A nanobody against a DUF2695 domain-containing protein

The surface this nanobody covers, on a DUF2695 domain-containing protein from Nocardioides, is built from short helices, strands and a C-terminal tail, with tryptophans lying among charged side chains. Every structure and binding outcome here comes from prediction, and none from experiment.

Target sequence: MVEPSESECLLCFLRRAVAGDGCAHTWEHVLRFREARVPRAVGLEQRLLGVGARCDCTVLERGFWPARALWQRDLDTDELTEPTPWPGCAGVGATSARPCAHWVRRTRWDVPSGW

Starting nanobody: QVQLVESGGGVVQTGDSLMLSCTVSGHTSSTVEAGWFRQTPRKQREFVAAISDLGGDTIYGNSVKGRFTVSRDNAKNMVYLRMNSLKPEDTAVYFCAVAEMKISKGGGRKLKFYWGQGTQVTVSS

In silico complex, binder last:
Amino acid sequence: MVEPSESECLLCFLRRAVAGDGCAHTWEHVLRFREARVPRAVGLEQRLLGVGARCDCTVLERGFWPARALWQRDLDTDELTEPTPWPGCAGVGATSARPCAHWVRRTRWDVPSGW
Amino acid sequence: QVQLVESGGGVVQTGDSLMLSCTVSGHTSSTVEAGWFRQTPRKQREFVAAISDLGGDTIYGNSVKGRFTVSRDNAKNMVYLRMNSLKPEDTAVYFCAVAEMKISKGGGRKLKFYWGQGTQVTVSS
């Protein structure tokens, strides 16, 4: 069972938790983060619905992506790949539910820029 | 494999409007971003506009903000660029582009980019 670290942001936690324990298509890992780190953030699930998420894994798929600068470009195929290995969490405040600097809203991910 | 074909370019006068279209063939539900770029002979390719598949959020280059509107019609596999209040500085070859997300066997995500051949827009004074 994966537990959030004190300065770990929600997105980095979800990445580890989904990779380790999977996604049951529920808010299980989000709720574990909220109870451990931000118990008074009762609107967290509603804000995540607002970014297009419906469960733990869709927060990562639909809501937030690694910041553009972290993606690795394959010059032969002109493809971008998520960072491997993951650079870890950049850290957030002890009571923060915000993403760390390694994440951006997917809709703000500027894919065409810098091509 | 995704292929893109732009249409709707032409010669217009300053102040005119024009709508460019991009037909996306081979499209899948994994196409996550679509957009427009433009190229003049003397400059690098310039970002014009982009639109997300997840709610239609749009981003515009500073030189076109307020004048151009990007949109998409997923049912028709089309991406559009409506250009209003055209200026001679808008003269360029306009390219449609899309990003397709693929998930590798290891679960990592990658993006592959596709470009059209371009359509010429010429704005006379």
């Amino acid at each position: 069972m994966v537990e959030p670290s004190e300065s770990e942001c929600l997105l980095c936690f979800l990445r580890r938790a989904v990779a380790g324990d999977g996604c049951a298509h529920t808010w299980e890992h989000v709720l574990r983060f909220r109870e451990a780190r931000v118990p008074r953030a009762v609107g967290l699930e509603q804000r995540l619905l607002g970014v297009g998420a419906r469960c733990d894994c869709t927060v990562l798929e639909r809501g937030f992506w690694p910041a553009r600068a972290l993606w690795q470009r394959d010059l032969d195929t002109d493809e971008l790949t998520e960072p491997t290995p993951w650079p870890g969490c950049a850290g957030v405040g002890a009571t923060s539910a915000r993403p760390c600097a390694h994440w951006v809203r997917r809709t703000r991910w500027d894919v065409p820029s810098g091509w | 494999q995704v292929q893109l074909v732009e249409s709707g370019g032409g010669v217009v006068q300053t102040g005119d409007s024009l709508m460019l279209s991009c037909t996306v063939s081979g499209h899948t539900s994994s196409t996550v971003e679509a957009g427009w770029f433009r190229q003049t002979p003397r400059k690098q390719r310039e970002f014009v506009a982009a639109i997300s598949d997840l709610g239609g959020d749009t981003i515009y280059g500073n030189s076109v903000k307020g004048r151009f509107t990007v949109s998409r019609d997923n049912a028709k596999n089309m991406v559009y660029l409506r250009m209003n209040s055209l200026k001679p500085e808008d003269t360029a070859v306009y390219f449609c582009a899309v990003a397709e997300m693929k998930i590798s066997k290891g679960g990592g995500r990658k993006l592959k980019f596709y470009w059209g051949q371009g359509t010429q827009v010429t704005v006379s004074s």

Numbering is sequential along each chain, without an antibody scheme. At the outset, CDR3 lies along the target's Glu79 to Glu82, CDR2 faces its Arg62 and Arg106, and the framework meets its tail. Each design makes substitutions in the incumbent, the best nanobody so far, and is compared with it.

1. We begin with V32I, L111V and F113D. Val32 in CDR1 touches the target's Trp65 and Arg106. In CDR3, Leu111 nestles among target Trp65, Trp71 and Trp109, and Phe113 meets target Leu80, Val111 and Trp115. Predicted affinity decreases. The design cannot be placed reliably; shortening one hydrophobic side chain and charging another plausibly weakens the core.

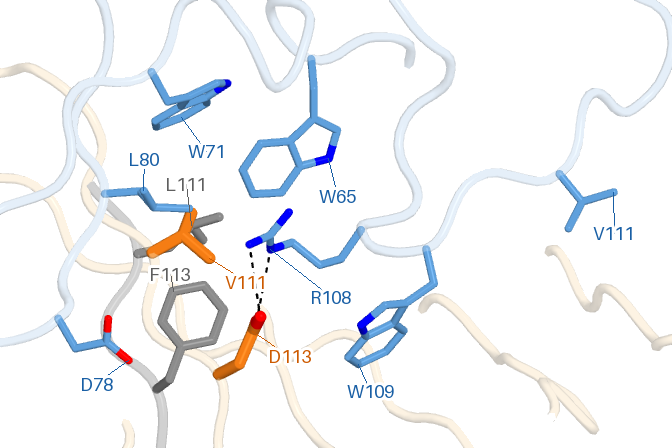
L111V and F113D near target Trp65, Trp71 and Leu80, with old side chains gray, new ones orange and target residues blue. Dashes in these pictures mark polar contacts in a single prediction; the text follows the consensus of the predictions, so the two can differ.

2. Next come L54D, K110R and F113Y. Leu54 in CDR2 rests against target Arg62 and Arg106, Lys110 in CDR3 forms a salt bridge with target Glu79, and Phe113 has its hydrophobic contacts. This is a poorer predicted binder. Its position is uncertain, and although two substitutions are conservative, we cannot single out the third.

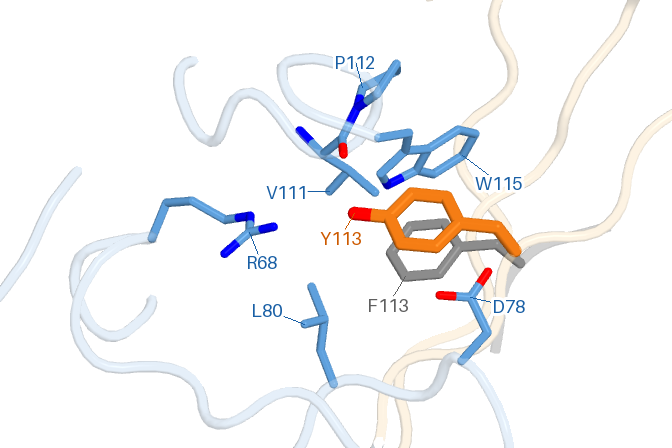
F113Y, laid onto the earlier pose, near target Leu80, Val111 and Trp115.

3. A99K changes a CDR3 alanine that only grazes target Val111. By the score, the design is inferior. No dependable pose emerges; a long, charged side chain may be hard to accommodate beside that valine.

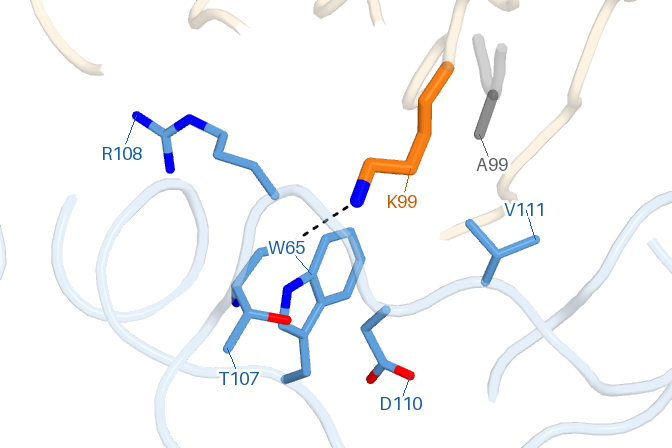
A99K near target Trp65, Asp110 and Val111.

4. V98R, G108K and K112L all fall in CDR3. Val98 brushes target Trp115, Gly108 brushes target Glu82, and Lys112 lies against target Glu79. Predicted affinity falls. With the binding mode unresolved, contacts offer no explanation.

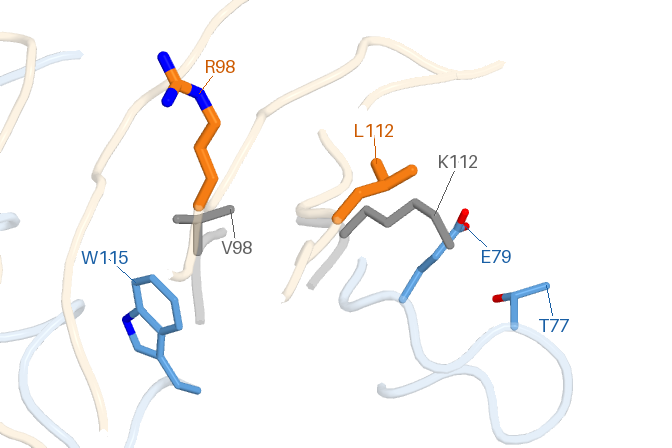
K112L and V98R with target Thr77, Glu79 and Trp115.

5. D53Y replaces the CDR2 aspartate that pairs with target Arg106. The result is a poorer predicted binder. It has no settled placement, which suggests that this basic patch suits a small acid better than a bulky, neutral ring.

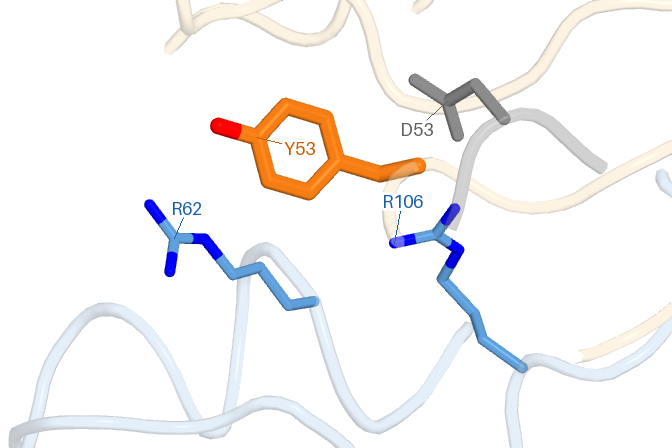
D53Y beside target Arg62 and Arg106.

6. Now we take V32S, L54M and K110R. Val32 contacts target Trp65 and Arg106, Leu54 target Arg62 and Arg106, and Lys110 target Glu79 and Thr81. The design scores as inferior. Again the pose is doubtful; serine offers less nonpolar surface than valine, but any of the three could be responsible.

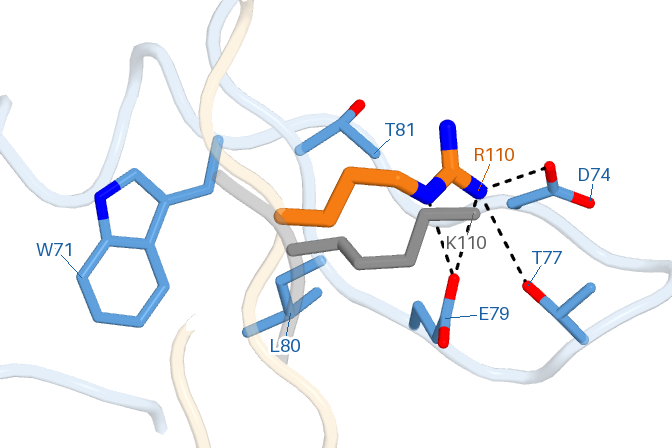
K110R near target Glu79, Leu80 and Thr81.

7. Here we have I59Y, A99I and F113A. Ile59 in CDR2 skims target Thr107, Ala99 skims target Val111, and Phe113 touches target Leu80, Val111 and Trp115. Predicted affinity decreases. Tyr59 reaches target Arg108 and Ile99 meets target Trp109, Val111 and Trp115, but Ala113 retains only Trp115, and the binder's Asp53 loses its salt bridge. The new packing apparently fails to cover those losses.

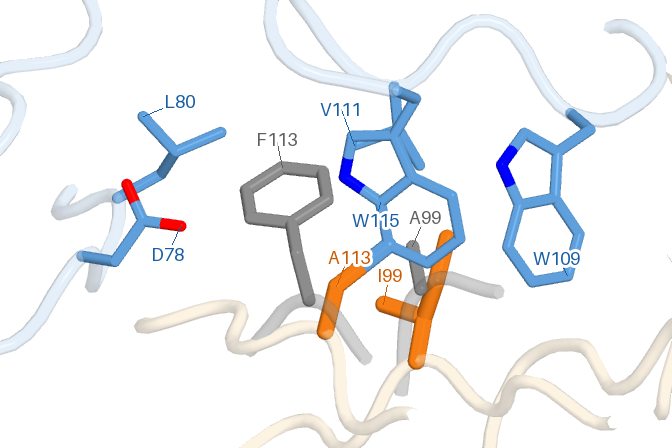
F113A and A99I near target Leu80, Trp109, Val111 and Trp115.

8. S52P, R109Y and L111Y follow. Ser52 in CDR2 has no stable partner. Arg109 in CDR3 bonds to target Glu82 and the backbone of target Leu60, while Leu111 sits among the tryptophans. This is a far poorer predicted binder. No reliable complex forms in the model; tyrosine cannot supply the salt bridge at 109 and may crowd the site at 111.

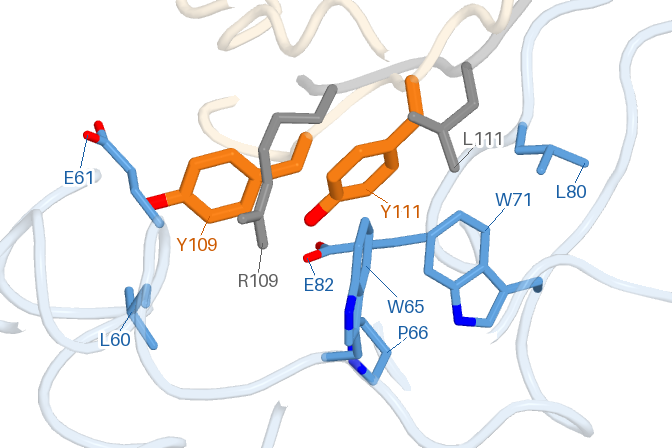
R109Y and L111Y near target Leu60, Trp65, Trp71 and Glu82.

9. E33L alters a CDR1 glutamate lying against target Val111. Predicted affinity increases, and this design becomes the incumbent. Leu33 contacts target Trp115, while the binder's Phe113 lets go of target Val111. Leucine probably suits these nonpolar surroundings better than a carboxylate, which is costly to strip of water.

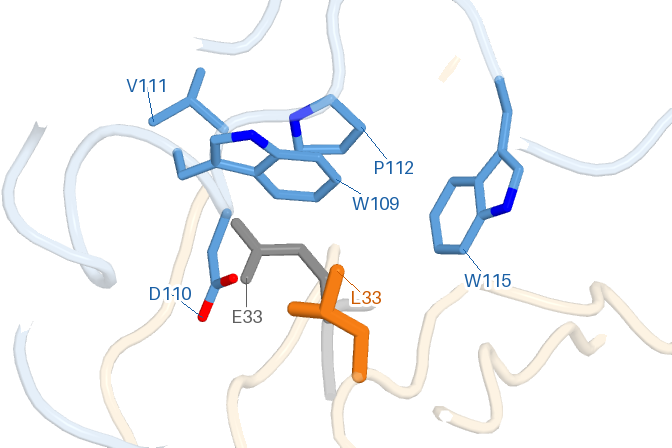
E33L near target Val111, Pro112 and Trp115.

10. G55D adds an acid to CDR2, where glycine has no lasting target contact. The design is inferior by the score. Asp55 does form a salt bridge with target Arg106 and touches target Thr107, but the binder's Leu54 loses target Arg62. Perhaps the loop needs glycine's flexibility more than another charge pair.

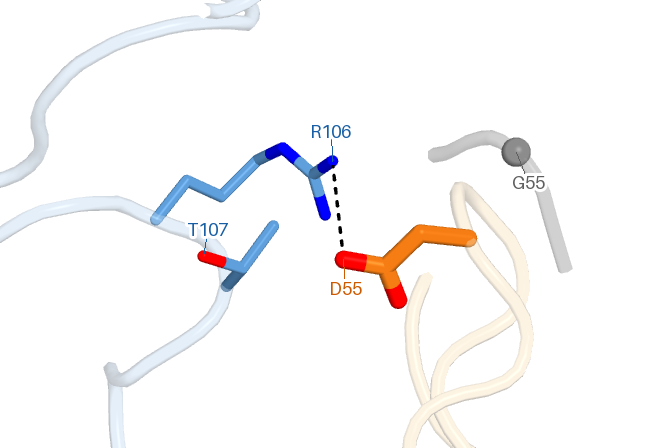
G55D beside target Arg106 and Thr107.

11. Consider L33I, R109S and F113A. Leu33 touches target Trp115, Arg109 holds target Leu60 and Glu82, and Phe113 contacts target Leu80 and Trp115. Predicted affinity drops sharply. The pose becomes uncertain, plausibly because two large CDR3 side chains are cut short together.

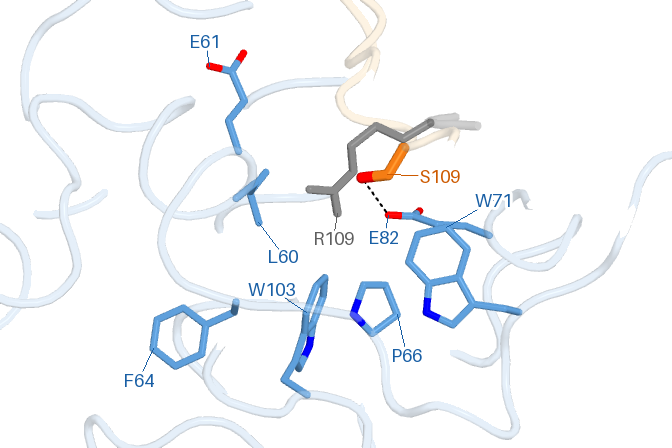
R109S near target Leu60, Trp71 and Glu82.

12. We turn to D57S, I103Y and G108T. Asp57 in CDR2 grazes target Thr107; in CDR3, Ile103 has no steady partner and Gly108 grazes target Glu82. This is a better predicted binder, and all three substitutions carry forward. Ser57 makes no stable contact, Tyr103 just reaches target Glu61, and Thr108 skims target Thr81, Glu82 and Thr84. Such light contacts do not clearly explain the gain.

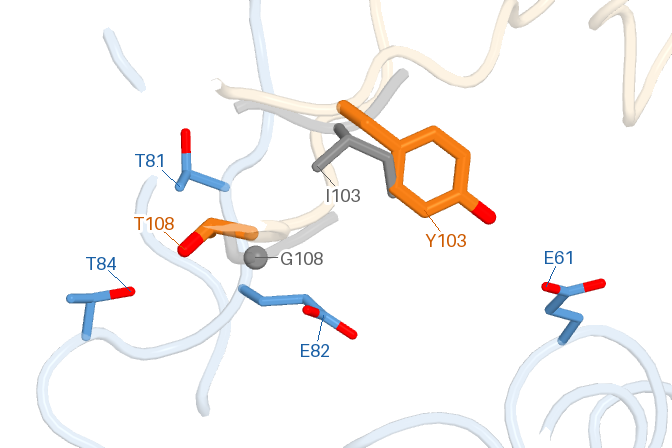
G108T and I103Y with target Glu61, Thr81, Glu82 and Thr84.

13. A50K, M101L and Y103F come next. Ala50 in CDR2 now only brushes target Trp115; in CDR3, Met101 rests on target Trp65 and Tyr103 grazes target Glu61. The design is far superior by the score and takes over as incumbent. Lys50 lies against target Trp115 and hydrogen-bonds to the backbone of target Asp110, Pro112 and Gly114, despite the like charge of target Arg68 nearby. Leu101 keeps Trp65 and joins Phe103 against Glu61, and framework Phe37 and Phe47 gain target Gly114. Lysine may organize the tail by gathering its carbonyl oxygens, though the three substitutions share the credit.

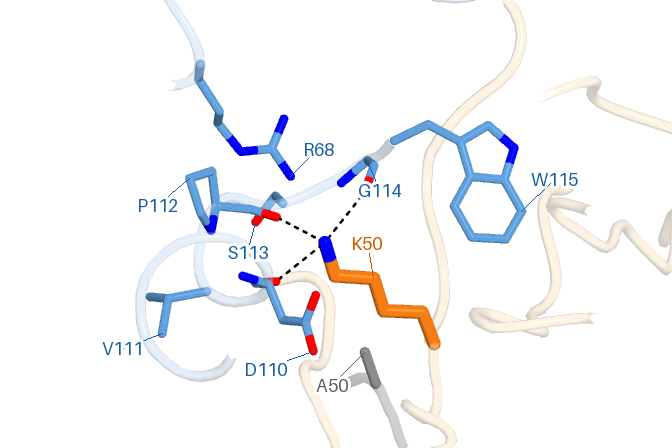
A50K with target Arg68 and the tail from Asp110 to Trp115.

14. Then we try K50A, L54I and K110I. Lys50 bonds to the tail's backbone, Leu54 touches target Arg62 and Arg106, and Lys110 pairs with target Glu79. Predicted affinity decreases greatly. Both isoleucines keep their predecessors' neighbors, but the salt bridge at 110 and the hydrogen bonds at 50 vanish, and framework Phe47 returns to target Pro112. That fits a role for either lysine, or both.

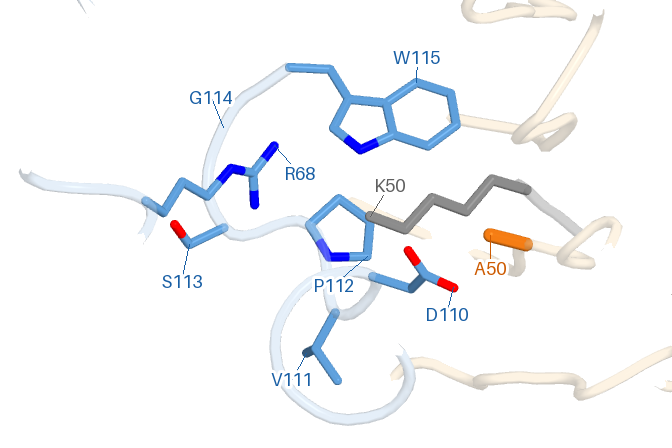
K50A with target Asp110, Pro112, Gly114 and Trp115.

15. Now come S30R, K110V and F113D. Ser30 in CDR1 has no regular partner, Lys110 pairs with target Glu79, and Phe113 by now contacts target Arg73, Asp78, Leu80 and Trp115. We get a much poorer predicted binder. The pose shifts: Arg30 grazes target Arg15, Val110 moves to target Pro112 and Trp115, and Asp113 keeps only Trp115. CDR3 seems to lose its register without the lysine and the ring.

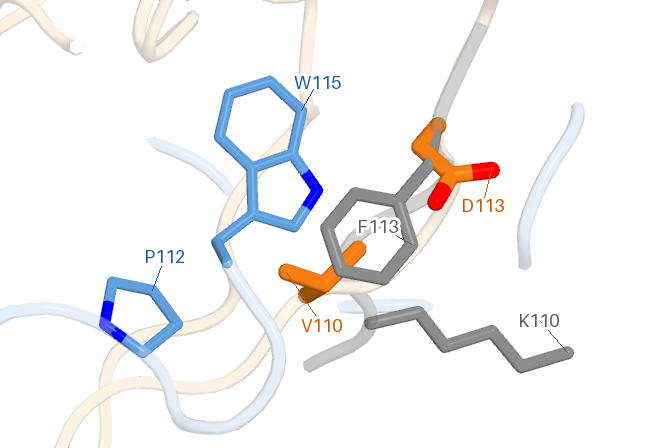
F113D and K110V near target Pro112 and Trp115, with the old binder laid onto the new pose.

16. L101N replaces the leucine lying against target Glu61 and Trp65. Predicted affinity declines. Asn101 finds no steady partner, and the binder's Phe103 also loses Glu61. Since leucine and methionine both reach Trp65, this position probably needs a nonpolar side chain.

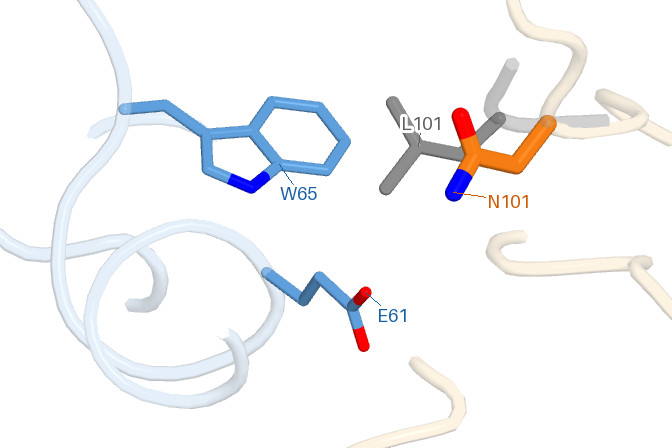
L101N beside target Glu61 and Trp65.

The best overall is design 13, a far better predicted binder than the start, with a confidently modelled interface. It carries E33L, A50K, D57S, M101L, I103F and G108T.

Final nanobody: QVQLVESGGGVVQTGDSLMLSCTVSGHTSSTVLAGWFRQTPRKQREFVAKISDLGGSTIYGNSVKGRFTVSRDNAKNMVYLRMNSLKPEDTAVYFCAVAELKFSKGGTRKLKFYWGQGTQVTVSS

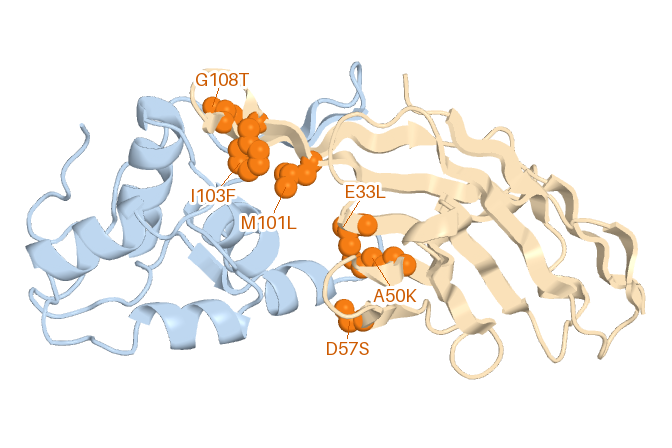
The final complex, with the target pale blue, the binder pale orange and side chains that differ from the start as orange spheres.

So what does this target want? The predictions favor nonpolar side chains against its tryptophans: binder Leu33 at Trp115, Leu101 at Trp65, and Leu111 among Trp65, Trp71 and Trp109, with Phe113 covering target Leu80. They also favor well-placed charges: binder Asp53 facing target Arg62 and Arg106, Arg109 and Lys110 facing target Glu82 and Glu79, and Lys50 reaching the tail's backbone. The evidence is most direct at binder positions 33, 53 and 101, since the others change only in combinations.

The predictions disfavor lysine at binder position 99, aspartate at 55, tyrosine at 53 and asparagine at 101, as well as combinations that disturb the CDR3 stretch from 109 to 113, whose backbone pairs with the target's. An added contact, even a salt bridge, is no guarantee of higher predicted affinity.